# Design review of a minibinder against a putative neuroligin

The target was a putative neuroligin from Neoptera.

Target sequence: MQSCLLRLKASTLNAITLLTLTVVSAVAGPRYSSRIVDTKSGPIRGIISELNSKLLEPVEVFRGIPYAAPPVGERRFMPPRPPIPWTGTKLADTFPPVCPQNVPDITNKTMAFLKMPRGRYLQLRKLLPLLKNQSEDCLYLNLYVPGSVFSTKV

Starting binder: MSLEEEFLKKLEEYAKKNPDDPKIQEYAKTFADQNDEMKSEILSYIIKNSDDPELIEKAKALLLIVQIDIEIYN

Predicted structure:
Amino acid sequence: MQSCLLRLKASTLNAITLLTLTVVSAVAGPRYSSRIVDTKSGPIRGIISELNSKLLEPVEVFRGIPYAAPPVGERRFMPPRPPIPWTGTKLADTFPPVCPQNVPDITNKTMAFLKMPRGRYLQLRKLLPLLKNQSEDCLYLNLYVPGSVFSTKV
Amino acid sequence: MSLEEEFLKKLEEYAKKNPDDPKIQEYAKTFADQNDEMKSEILSYIIKNSDDPELIEKAKALLLIVQIDIEIYN
């Protein structure tokens, strides 16, 4: 550890450290898995998520794995086709867009509770930021791989 | 039957066997209505404090799902 012996340099280092910590925190990537998983369409690399419970092991998370070719252009309204293969390792760290859909308006809490149960309202409120990113290029899945159990979510 | 429904059925059976445990009685009545953070706390309590292996196993499985849902929003 370099000592902060120079007063001006220590102040400059602290400012740079604060700026880099802010930037690194803003652009610091997730904790990537050391494992590369081969799929029929190409290799993928997920992230490691520490769950908020000491009773649970970390999970390997893969976000945005294609399961079909994008249904755009001449493929629009056609049966799905296999994913387009890729070269290099695909980093599966970013939530994919959701397919085009009407999102319920829950800005008025009283009106929303007339239309749905409280549990559904709380879930939808948490999902809203994800539901705003819509695209017809949306045929992706998310995998959560604990020891022997995983689930798929859109 | 969903994993949550299976857990709740087992929790209700456990609550009948433990009428003097006020936390278990309260959780059996209220679990379904809780948010994910509170569900996680309840499931952790059940795992640490119950003596029914089948209830513990169902609670562990459900805790994993609840915690994955929490992680999605972080």

All structures and binding changes described here were predicted by computation, not measured.

## Step 1: E37->S + L64->I

Binder E37, in helix 3, formed a salt bridge with target K126, and binder L64, in helix 4, rested against target L56 and P146. The pair of swaps was a predicted loss for binding, so the starting design remained the baseline. The variant could not be placed reliably on the target. Either the missing charge or isoleucine's branching near the backbone may have been responsible.

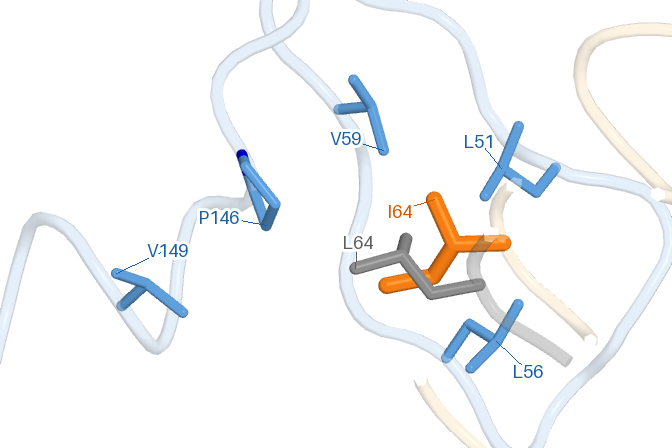
L64->I is shown near target L56, V59 and P146, with the old side chain gray, the new one orange and target residues blue. Dashes in these pictures mark polar contacts in a single prediction; the description keeps to bonds found in a majority of the models.

## Step 2: L63->V

Binder L63, in helix 4, lay against target L55 and L56. Introduced into the baseline, L63->V produced a predicted loss in binding and was dropped. No dependable binding geometry emerged. Valine is still hydrophobic, but it may have been too short to reach both leucines, and it is less suited to a helix.

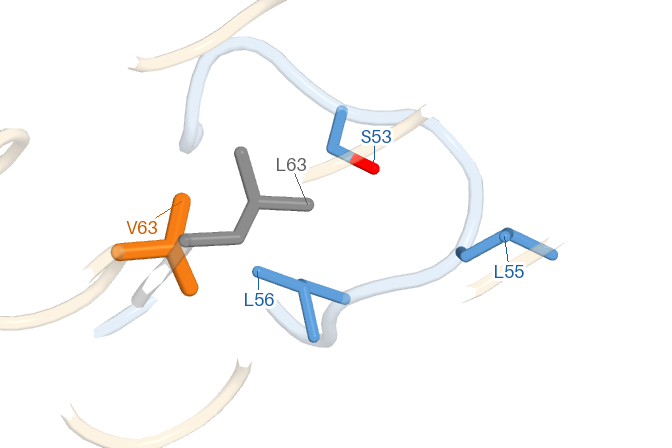
L63->V is shown with target S53, L55 and L56.

## Step 3: Q67->Y + I68->M + D69->S

In binder helix 4, Q67 contacted target L51, N52, S53 and L56 and hydrogen-bonded to the N52 backbone. Binder I68 touched target Y144, while binder D69 had no consistent partner. Our calculations indicated that these swaps disfavored complex formation, and the baseline stood. The new contacts were uncertain. Losing glutamine's hydrogen bond was one plausible cause, inseparable here from the other changes.

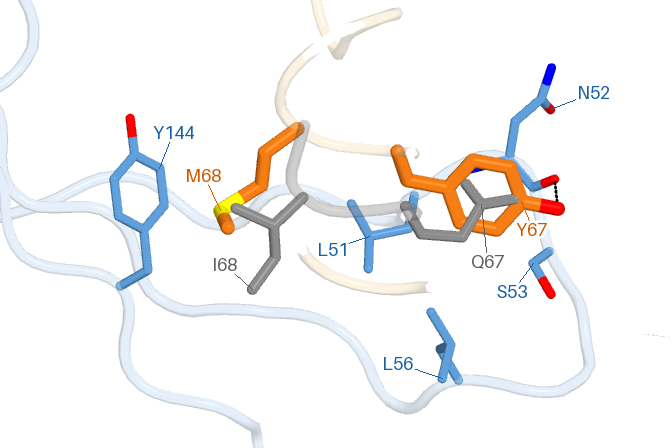
Q67->Y + I68->M is shown with target L51, N52, S53, L56 and Y144.

## Step 4: I47->K + K48->M + Q67->K

Binder I47 and K48, in helix 3, both leaned on target L55, and binder Q67 held the target loop around N52. Predicted binding with these swaps worsened, and none was kept. The bound arrangement was unresolved. The new lysines may have put charge where a nonpolar surface and a neutral amide fitted better.

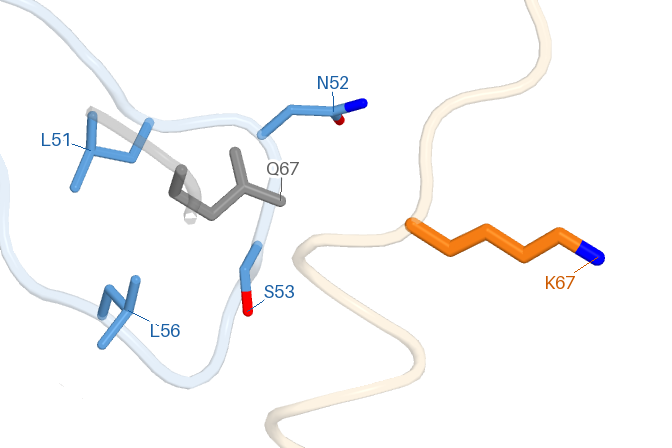
Q67->K is overlaid on the earlier design's pose beside target L51, N52, S53 and L56.

## Step 5: S44->E

Binder S44, in helix 3, only grazed target S53 and L55. Given S44->E, the variant was expected to surpass the baseline in binding, and it took over that role. E44 hydrogen-bonded to target S53 and lay against L55, suggesting that the longer side chain spanned a gap serine could not. Elsewhere, binder Y73 picked up target L130, and binder E71 lost its salt bridge with target R63.

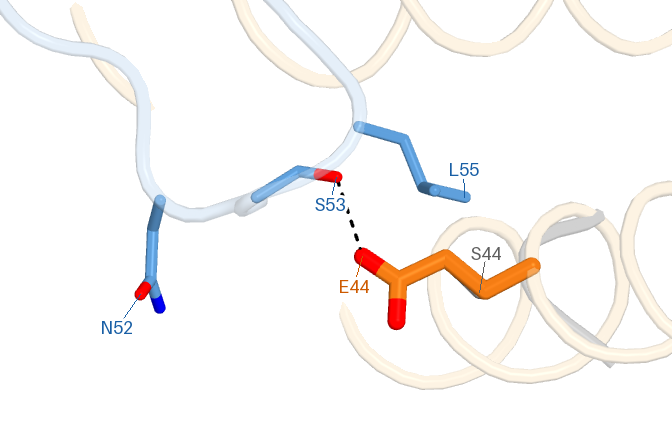
S44->E is shown with target N52, S53 and L55.

## Step 6: E44->F + I72->L + Y73->E

Binder E44 engaged target S53 and L55. Near the end of helix 4, binder I72 met target Y144, and binder Y73 covered target K126, L127 and L130. The combination was a large predicted loss for binding and was discarded. No reliable complex was obtained. Phenylalanine could not supply the hydrogen bond to S53, and glutamate probably suited the two target leucines poorly.

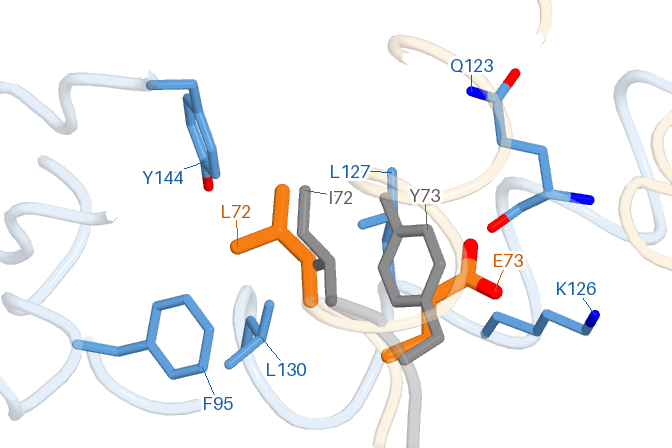
I72->L + Y73->E is shown with target F95, K126, L127, L130 and Y144.

## Step 7: I72->L + Y73->F

Binder I72 still touched target Y144, and binder Y73 touched target K126, L127 and L130. Introduced into the baseline, these swaps produced no net change in predicted binding and were not carried forward. L72 contacted target F95 instead, while F73 retained all of tyrosine's partners. The ring therefore seemed to matter more than its hydroxyl, and I72->L looked an unlikely main cause of the loss in step 6.

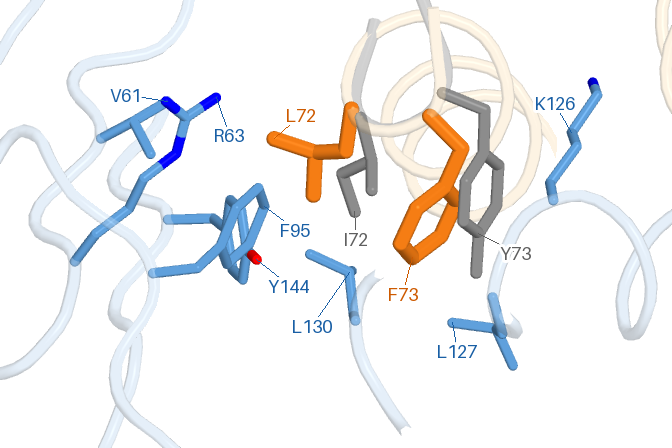
I72->L + Y73->F is shown with target F95, K126, L127, L130 and Y144.

## Step 8: K48->E + I56->K

Binder K48 rested on target L55, while binder I56, in helix 4, made no lasting target contact. Our calculations indicated that the pair favored complex formation, and both swaps entered the baseline. E48 only brushed L55, K56 found no partner, and binder Y73 lost target L130, so the contacts did not explain the gain. A negative charge near target K54 may have helped, although neither swap was tested alone.

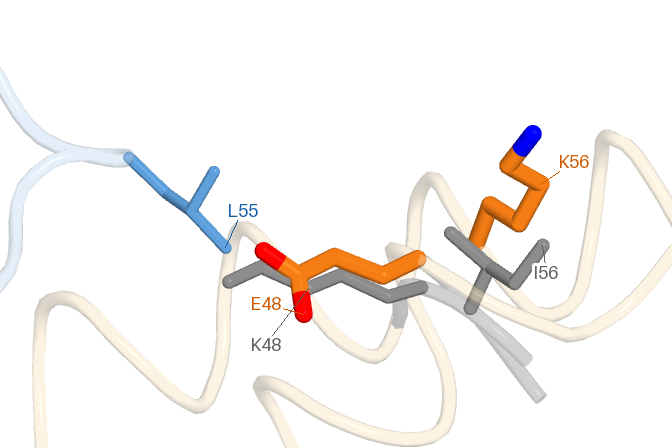
K48->E + I56->K is shown with target L55.

## Step 9: A61->M + L63->F + I68->V

In helix 4, binder A61 had no regular target partner, binder L63 touched target L55 and L56, and binder I68 touched target Y144. Modelled binding with these swaps worsened sharply, leaving the baseline unchanged. The variant's position on the target was uncertain. Phenylalanine may have crowded the target loop, or valine may have fallen short of Y144. Together with step 2, this hinted that position 63 needed leucine's size and shape.

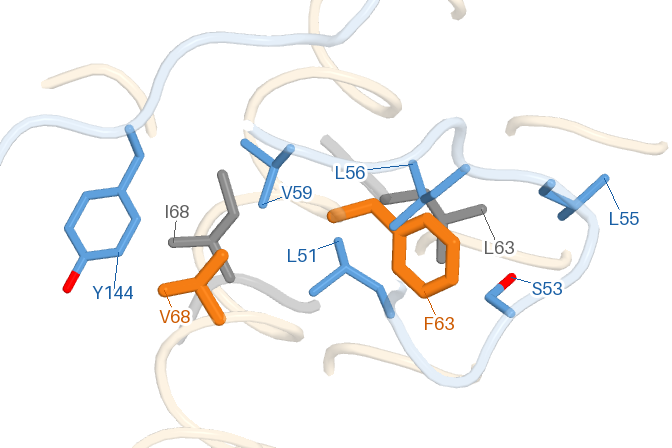
L63->F + I68->V is shown with target L51, L55, L56 and Y144.

## Step 10: I47->Y + K60->W + A61->I

Binder I47 contacted target L55, and binder K60, in helix 4, contacted target L56. Binder A61 had no stable contact. Given these swaps, the variant was expected to bind better than the baseline and replaced it.

Y47 and W60 kept the same leucine partners, probably offering them broader nonpolar surfaces, while I61 remained unengaged. Binder L63 also reached target S53. In helix 2, binder A32 gained a backbone-to-backbone hydrogen bond with target G119, and binder D33 gained a backbone hydrogen bond to target R118. No single swap could be credited.

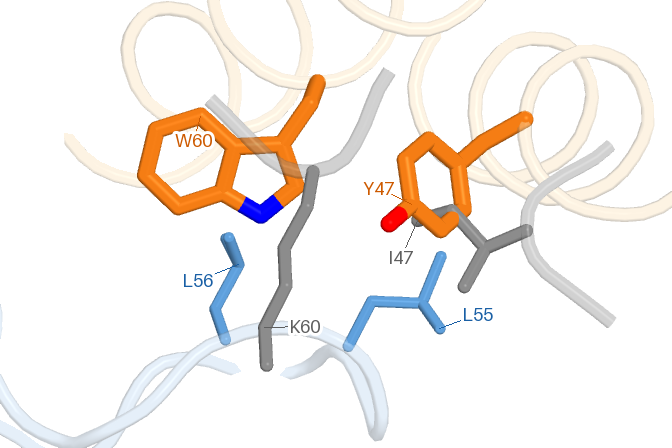
I47->Y + K60->W is shown with target L55 and L56.

## Step 11: D36->S + Q67->Y

Binder D36, in helix 3, skimmed target Q123, while binder Q67 sat against the target loop and bonded to its N52 backbone. The pair was a large predicted loss for binding and was rejected. S36 had no steady partner, and Y67 kept the loop contacts without the hydrogen bond. The bonds to target R118 and G119 and the salt bridge to K126 also vanished. Glutamine may have helped position the whole binder, though D36->S could have contributed.

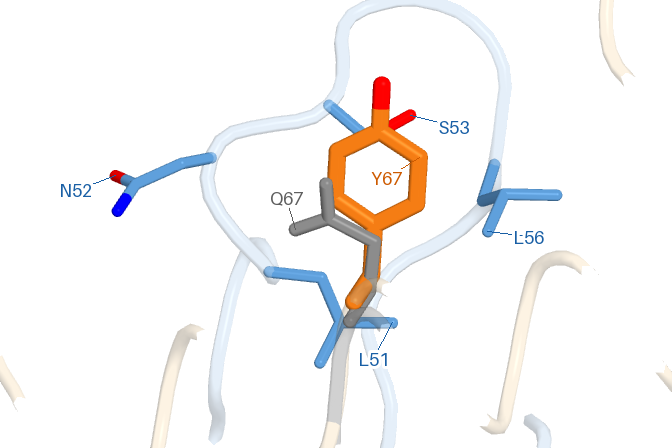
Q67->Y is shown with target L51, N52, S53 and L56.

## Step 12: E71->I

Binder E71, in helix 4, touched and hydrogen-bonded to target S49. Introduced into the baseline, E71->I produced a predicted gain in binding and was retained. I71 settled against target L51 and Y144. Glutamate had already lost its salt bridge to target R63, so trading its remaining hydrogen bond for hydrophobic packing probably spared the cost of partly burying an unpaired charge.

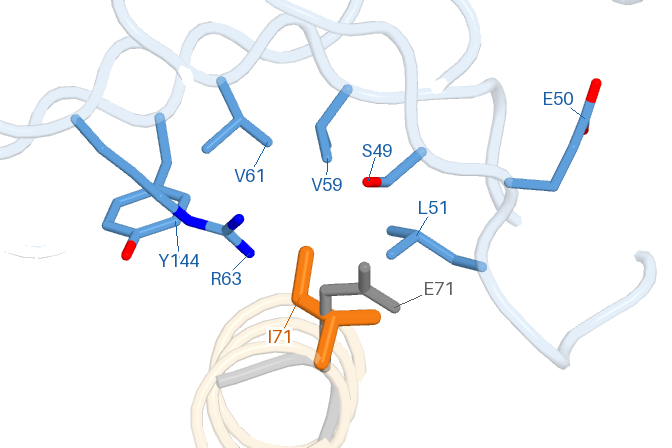
E71->I is shown with target S49, L51, R63 and Y144.

## Step 13: D33->S + L64->S + I72->L

Binder D33 contacted target R118 through packing and a backbone hydrogen bond. Binder L64 met target L56 and P146, and binder I72 met target F95 and Y144. Our calculations indicated that these swaps strongly disfavored complex formation, so they were set aside. No trustworthy contacts could be assigned. Since I72->L had been tolerated in step 7, suspicion fell on the serines, particularly the one replacing hydrophobic L64.

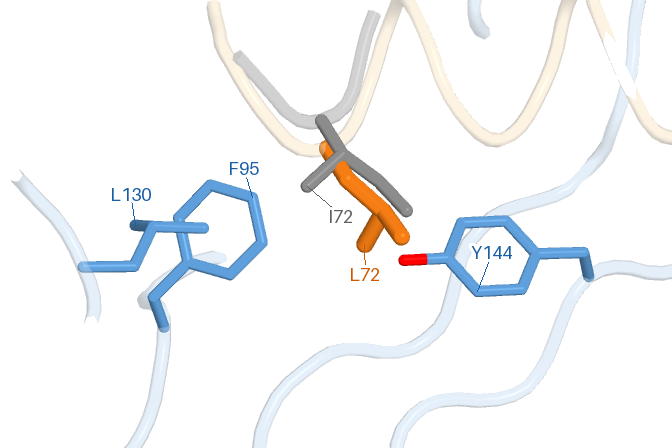
I72->L is shown with target F95, L130 and Y144.

## Step 14: K39->T + Q67->I

Binder K39, in helix 3, lightly touched target G119. Binder Q67 contacted target L51, N52 and L56 and still bonded to the N52 backbone. Predicted binding with this pair worsened greatly, and the baseline stayed. The complex was poorly defined. Isoleucine's side chain cannot hydrogen-bond, which fitted the earlier losses involving position 67, but an effect of K39->T could not be excluded.

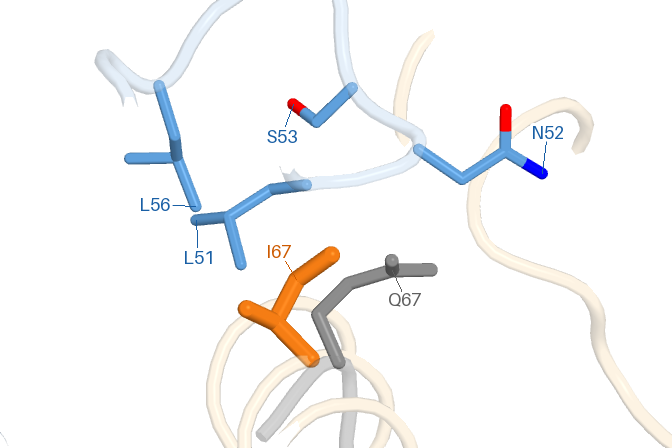
Q67->I is shown with target L51, N52, S53 and L56.

## Step 15: K39->N + E48->Q

Binder K39 made only marginal contact with target G119, while binder E48 by now formed a salt bridge with target K54. Given these swaps, the variant was expected to fall far short of the baseline in binding and was not adopted. It had no convincing placement. Neutralizing E48 was a plausible cause, although both variants that replaced K39 fared badly, so that lysine may have mattered more than its contact suggested.

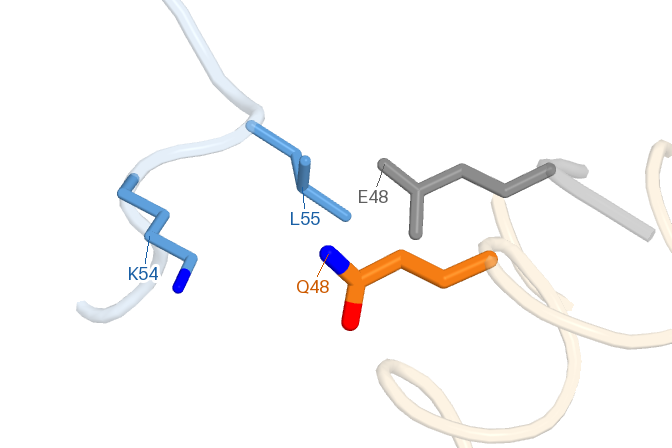
E48->Q is shown with target K54 and L55.

## Step 16: N74->D

Binder N74, in the loop at the C-terminus, had no persistent target contact. N74->D was a predicted loss for binding and was left out. D74 had no partner either, so direct contacts offered no explanation. Extra negative charge at the C-terminal end of a helix may have been unfavorable.

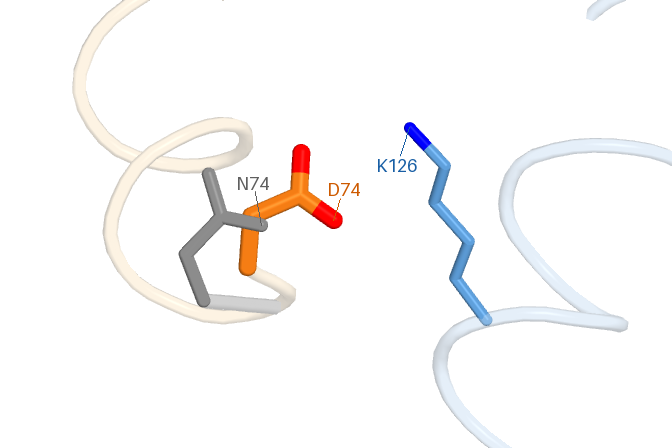
N74->D is shown with target K126.

## Final design: S44->E + I47->Y + K48->E + I56->K + K60->W + A61->I + E71->I

The best design was the baseline set in step 12, which also carried the swaps from steps 5, 8 and 10. It was predicted to bind far better than the start, with a confidently modelled interface.

Final binder: MSLEEEFLKKLEEYAKKNPDDPKIQEYAKTFADQNDEMKSEILEYIYENSDDPELKEKAWILLLIVQIDIIIYN

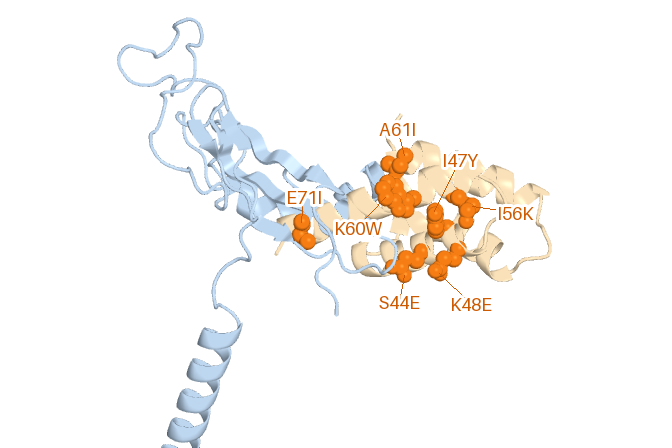
The final complex is shown with the target pale blue, the binder pale orange and side chains that differ from the start as orange spheres.

## What this target wants from a binder

The predictions favored hydrophobic cover for target L55 and L56, supplied by aromatic side chains at binder positions 47 and 60 and leucines at 63 and 64. Polar contacts secured the same loop: binder E44 bonded to target S53, binder E48 paired with target K54, and binder Q67 reached the target N52 backbone.

Around target L51, F95 and Y144, the predictions favored aliphatic residues at binder positions 68, 71 and 72, with an aromatic ring at 73 against target K126 and L127. Binder A32 and D33 added backbone hydrogen bonds at target G119 and R118, while acidic binder E37 and D69 engaged target K126 and Q123, respectively.

Single swaps gave the clearest support for glutamate at binder position 44 and isoleucine at 71, and argued against valine at 63 and aspartate at 74. With less certainty, because the swaps came in groups, the predictions also discouraged replacing binder Q67, L64, I68 or K39, neutralizing E48, enlarging L63, or putting charge at 47 or 73.